Mutations in a minibinder designed against an HNH domain-containing protein

The target was an HNH domain-containing protein from an unclassified Geomicrobium.

Target sequence: MSTCELCGRHPVKCTTHHLLPKVEGGTFGETANLCIPCHKQIHALYTNQEIAARLTTIRALKEDAKLRSFIRWIRKQSPNTIPRTKKSNERRKKER

Starting binder sequence: SSEEEDSRILEGINMNFLMSLENGVPASEAIREAIEDGREEGVDEDRFAEVMGPVMVTAAAREARQQ

Predicted starting complex, target first:
Amino acid sequence: MSTCELCGRHPVKCTTHHLLPKVEGGTFGETANLCIPCHKQIHALYTNQEIAARLTTIRALKEDAKLRSFIRWIRKQSPNTIPRTKKSNERRKKER
Amino acid sequence: SSEEEDSRILEGINMNFLMSLENGVPASEAIREAIEDGREEGVDEDRFAEVMGPVMVTAAAREARQQ
């Protein structure tokens, strides 16, 4: 149990997020501990290429409009809630 | 804010709203939170109503039928 570096909730189960995604060359780069919902939401909203382009720091993630809104939302949920995430409309268009 | 920025904000608010409903949050509470988020982000009120109004009305009506 630790503190989520994105939403700030504590204590929560966290997983390791590579700030530059591994498939974009970040295997040995900086990481952050994120709760499961926050980690899942980043990848529900953004492709690895989009993350690599502009979302490679905790500051950038916190300032992002969609993630900022999600952070306010997840902080109101029960600590054990792992919401069903849906890909954004942007991601759905790219995959169709 | 710009039209493109408002669209990104509203997509996030819409996703949060739908996630709240799927997790059992009452529609009245989810609606209040969505309105609060839109105001905090400074989204144009007409744009907010255009995007969020239909889904909020549908959710409220569905909840009322379950009474």

All structures and binding outcomes described here are computed predictions, with no affinity measurements behind them.

The first variant carried Arg8→Glu/Glu33→Asp, in binder helices 1 and 2. The original residues had no assignable contacts, because the starting design could not be placed reliably on the target. The pair was predicted to reduce binding. The variant's placement was also uncertain, leaving the loss unexplained.

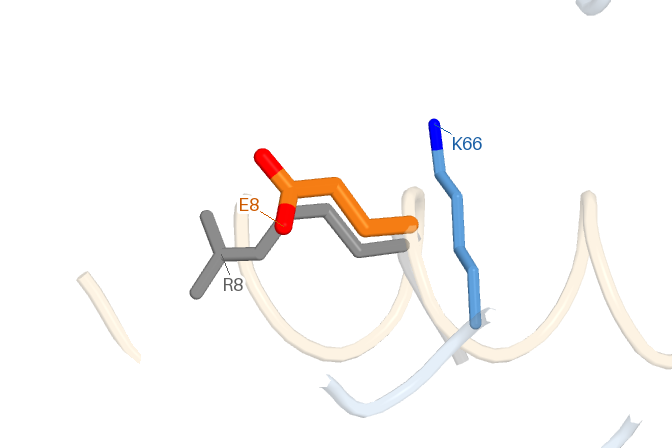
Binder Arg8→Glu near target Lys66, with the old side chain in gray, the new one in orange and target residues in blue. Throughout, dashed lines are the polar contacts of just the one model drawn; only those that persist from model to model count as bonds in the text.

Leu18→Asp/Asn23→Leu changed two helix 1 residues of the starting design, again with no known partners. The binder showed a predicted gain in affinity and became the current lead. Leu23 lay against target Trp73 and Thr81, while Asp18 made no lasting contact. New hydrophobic packing probably helped settle the binder, although neither mutation was tested alone.

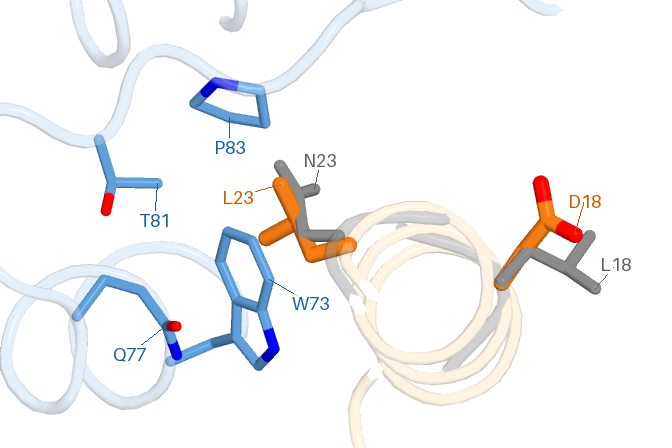
Asn23→Leu and Leu18→Asp with target Trp73, Gln77, Thr81 and Pro83.

Ser20→Thr/Glu33→Asp replaced a helix 1 serine that hydrogen-bonded to target Trp73 and a glutamate that grazed the same residue. The pair was a setback for modelled binding, and no dependable complex emerged. The extra methyl group of threonine may have crowded the tryptophan.

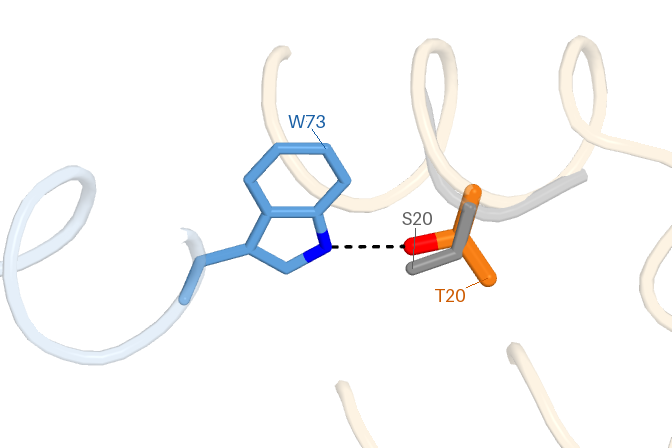
Ser20→Thr beside target Trp73.

In Gly12→Ala/Glu45→Pro, the helix 1 glycine had lightly touched target Lys66 and Ser69, and the helix 3 glutamate had no regular partner. This variant was predicted to bind more strongly than the current lead and replaced it. Ala12 packed against target Lys66, while Pro45 stayed unengaged. Alanine plausibly filled a small gap and steadied its helix, though proline may have contributed indirectly.

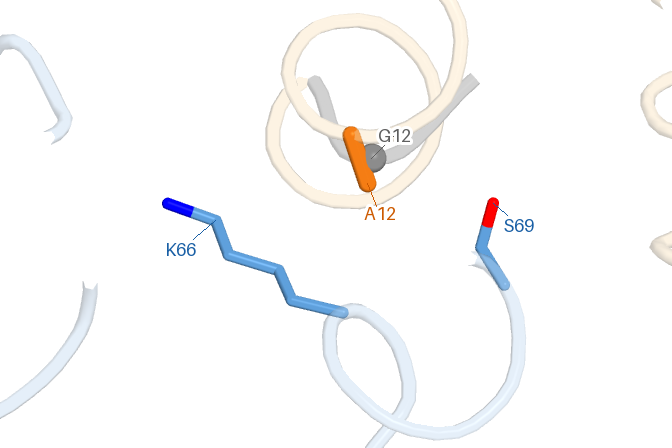
Gly12→Ala with target Lys66 and Ser69.

Asn16→Leu/Met19→Val altered helix 1. Asn16 had hydrogen-bonded to the side chain and backbone of target Ser69 and contacted Trp73, while Met19 had rested on target Phe70, Trp73 and Pro83. The modelled binder held the target far more loosely than the current lead did. It had no reliable placement, perhaps because leucine cannot form side-chain hydrogen bonds and valine lacks methionine's reach.

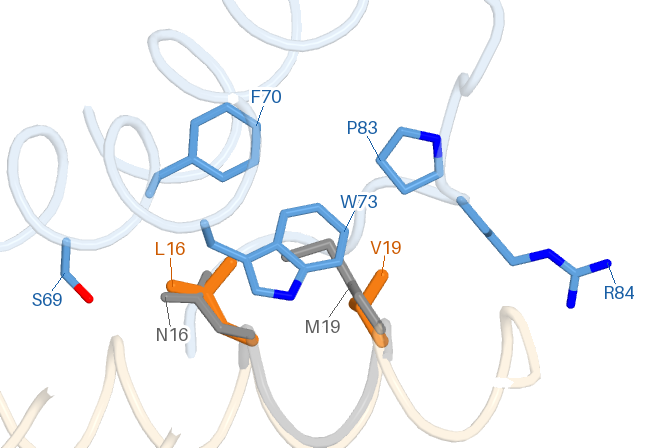
Asn16→Leu/Met19→Val overlaid on the earlier design's pose, with target Ser69, Phe70, Trp73 and Pro83.

Asn16→Val/Glu40→Tyr changed the same asparagine and a helix 2 glutamate that formed a salt bridge with target Arg72. These mutations sharply reduced predicted binding. The complex became uncertain, consistent with a need for polar bonding at binder position 16, although losing the salt bridge could also have mattered.

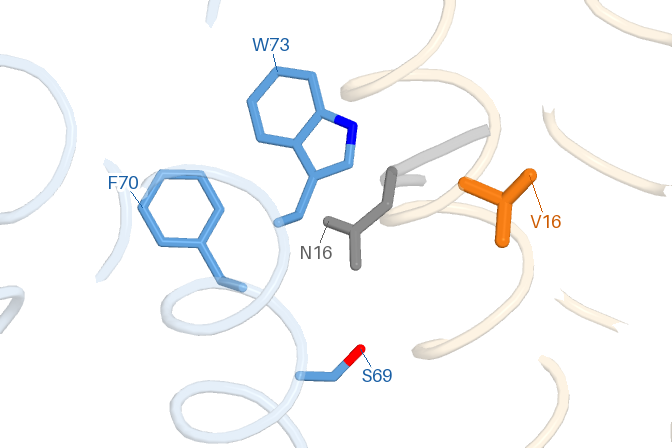
Asn16→Val overlaid on the earlier design's pose, with target Ser69, Phe70 and Trp73.

Asp18→Ser/Glu33→Asp came next. In the current lead, Asp18 paired with target Lys86, and Glu33 brushed target Trp73 and Lys76. The variant showed approximate parity in computed affinity and was not adopted. Ser18 had no steady partner, while Asp33 formed a salt bridge with target Lys76, so one ion pair may have offset the loss of another.

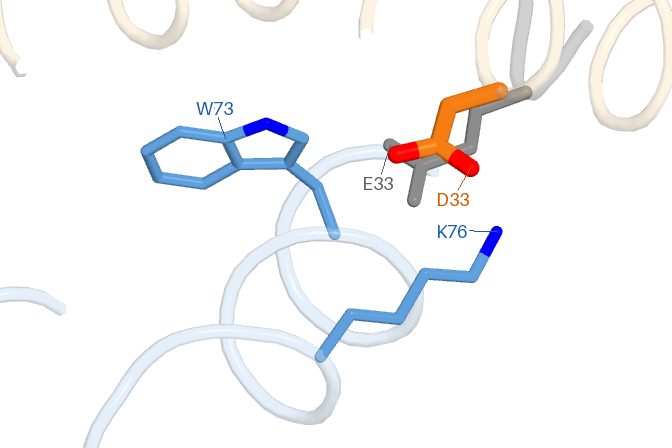
Glu33→Asp with target Trp73 and Lys76.

Ala12→Ser/Asp37→Ala replaced the alanine lying against target Lys66 and a helix 2 aspartate that hydrogen-bonded to target Ser69 and paired with Arg72. This was a major setback for predicted binding. The binder lost its defined placement, possibly because alanine could make neither of the aspartate's polar interactions, though the serine's share was unresolved.

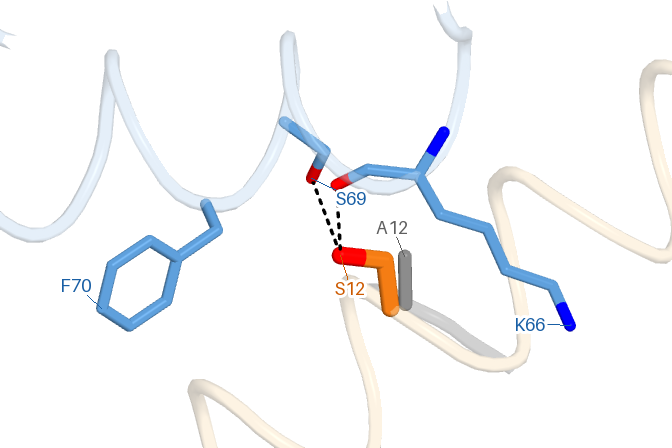
Ala12→Ser with target Lys66, Ser69 and Phe70.

Asp37→Asn alone neutralized that partner of target Ser69 and Arg72 while preserving its shape. In the model, this variant seemed to bind far less strongly than the current lead. Asn37 kept the hydrogen bond but lost the salt bridge, suggesting that the negative charge was important here.

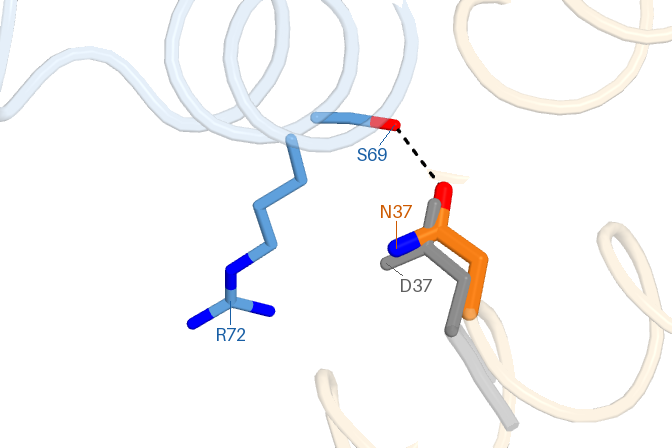
Asp37→Asn with target Ser69 and Arg72.

Glu5→Arg reversed a charge early in helix 1, where the glutamate had no consistent target contact. The binder was predicted to hold on much more loosely than the current lead. No trustworthy complex resulted, so contacts offered no explanation.

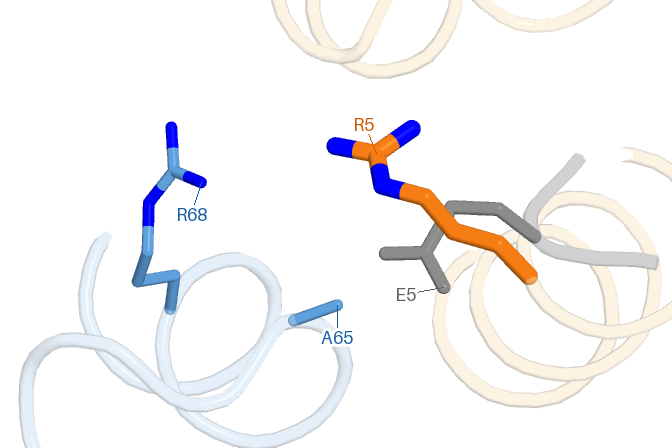
Glu5→Arg near target Ala65 and Arg68.

Glu33→Asp was then made by itself, shortening the side chain that skimmed target Trp73 and Lys76. It boosted predicted binding and was carried forward. Asp33 packed against target Lys76 and formed a salt bridge with it, and binder Asp37 gained packing against target Arg72. The shorter side chain apparently positioned its charge better, which suggests that accompanying mutations or different backgrounds had masked the benefit earlier.

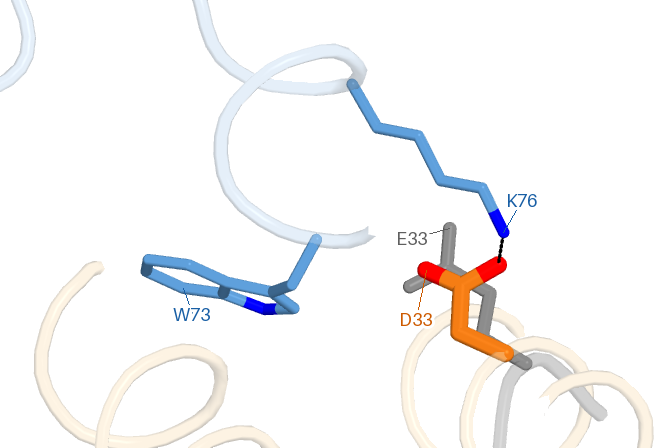
Glu33→Asp beside target Trp73 and Lys76.

Glu5→Arg/Val25→Lys combined the reversal at the unengaged glutamate with a change to a loop valine that just reached target Gln77. The binder gained computed affinity and became the current lead. Lys25 hydrogen-bonded to target Gln77, whereas Arg5 sat near the like-charged target Arg68. Since Glu5→Arg alone had fared badly in the preceding lead, the lysine was the likelier source of the gain.

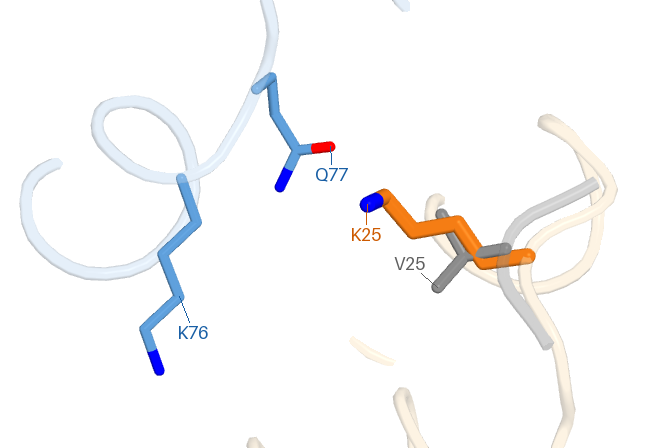
Val25→Lys with target Lys76 and Gln77.

Glu22→Arg/Glu36→Asp changed a helix 1 residue in marginal contact with target Arg84 and a helix 2 residue paired with target Lys76. The combination was a severe setback for modelled binding. Arg22 packed against target Lys86, close to its positive charge and that of Arg84, and Asp36 lost the salt bridge. Repulsion and shortened reach probably outweighed a new bridge between binder Arg8 and target Asp64.

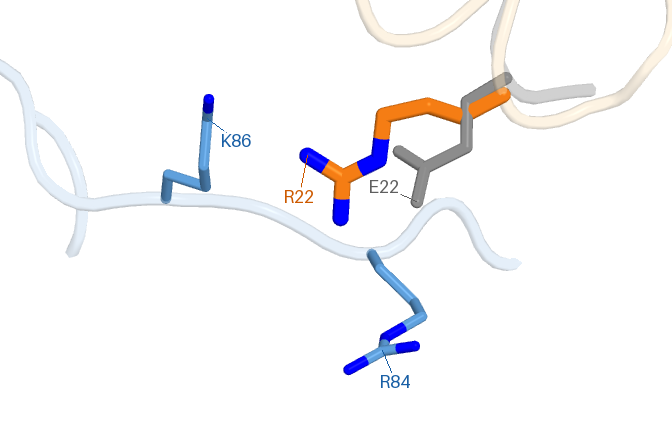
Glu22→Arg with target Arg84 and Lys86.

Met19→Asp/Leu23→Asn replaced two helix 1 residues that together covered target Phe70, Trp73, Thr81 and Pro83. The variant was expected to bind far less strongly than the current lead. It could not be positioned with confidence, probably because short polar side chains are costly to bury against a largely nonpolar patch.

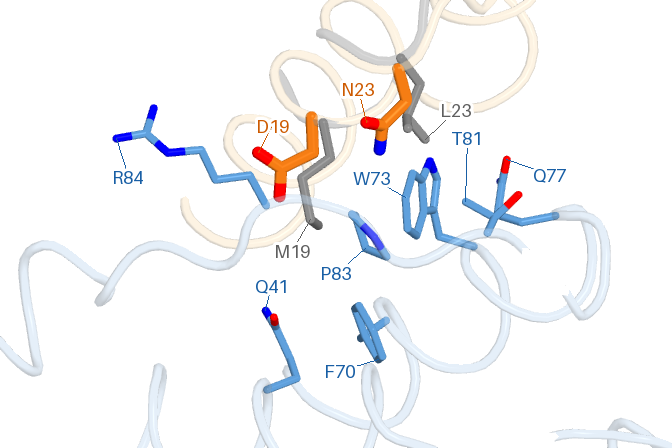
Met19→Asp/Leu23→Asn overlaid on the earlier design's pose, with target Phe70, Trp73, Thr81 and Pro83.

Met19→Gln/Pro45→Glu exchanged the methionine on target Phe70, Trp73 and Pro83 and reverted the noncontacting helix 3 proline. The modelled binder gripped the target much more loosely than the current lead did. Gln19 retained target Trp73 and Pro83 and hydrogen-bonded to the Arg84 backbone, but lost Phe70. Binder Glu45 stayed unengaged, and binder Arg8 gained a bridge to target Asp64. The new polar contacts apparently could not replace hydrophobic packing, although removing the proline may also have hurt.

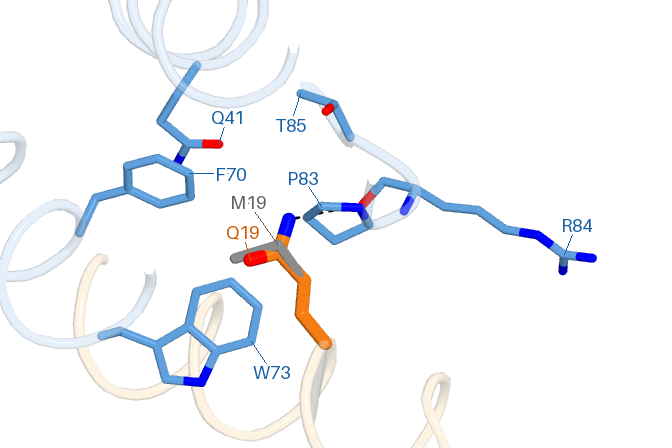
Met19→Gln with target Phe70, Trp73, Pro83 and Arg84.

Met15→Trp enlarged a helix 1 residue that lay against target Leu45 and Ser88. It greatly reduced predicted binding. No reliable complex remained, suggesting that the rigid indole did not fit where flexible methionine had.

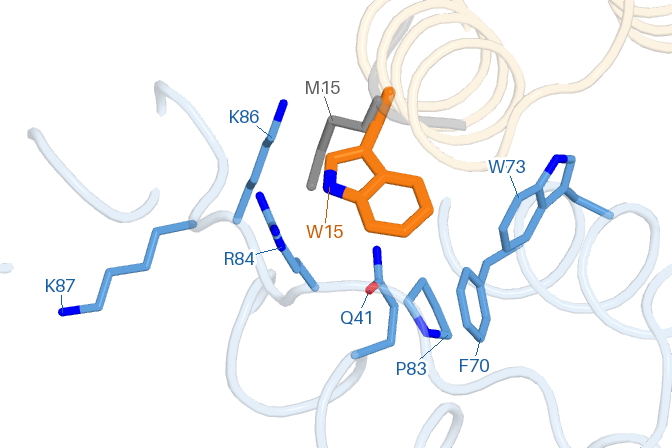
Met15→Trp with target Gln41, Phe70, Trp73 and Lys86.

The best design overall was the lead established by Glu5→Arg/Val25→Lys, which also retained Gly12→Ala/Leu18→Asp/Asn23→Leu/Glu33→Asp/Glu45→Pro. It was predicted to bind far better than the starting design, with a confidently modelled interface.

Final binder sequence: SSEERDSRILEAINMNFDMSLELGKPASEAIRDAIEDGREEGVDPDRFAEVMGPVMVTAAAREARQQ

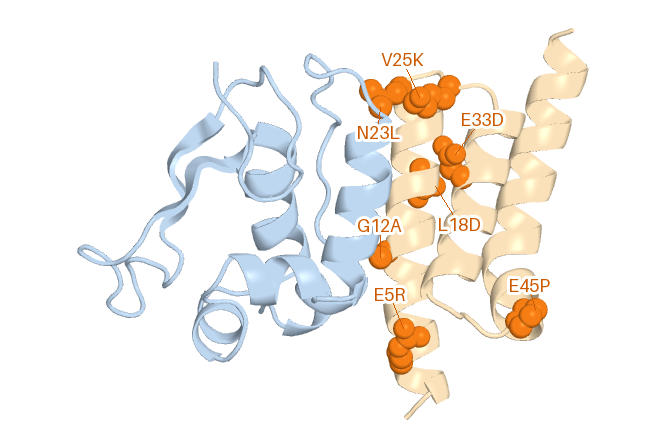
The final complex, with the target in pale blue, the binder in pale orange and side chains that differ from the start as orange spheres.

The predictions favored a binder whose first helix presented nonpolar side chains: Met19 and Leu23 over the target patch of Phe70, Trp73 and Pro83, flexible Met15 against target Leu45, and small Ala12 against target Lys66. Around them, binder Asn16, Ser20 and Lys25 supplied hydrogen bonds to target Ser69, Trp73 and Gln77, respectively. On the second helix they favored acidic residues facing target Arg68, Arg72 and Lys76, with aspartate at positions 33 and 37 and glutamate retained at 36, 40 and 41. Single mutations best supported Met15, Asp33 and Asp37, while the other preferences rested on paired mutations or contacts alone. The predictions argued against polar replacements at binder positions 19 and 23, a bulky ring at 15, nonpolar residues at 16, loss of charge at 37, and positive charge beside target Arg84 and Lys86.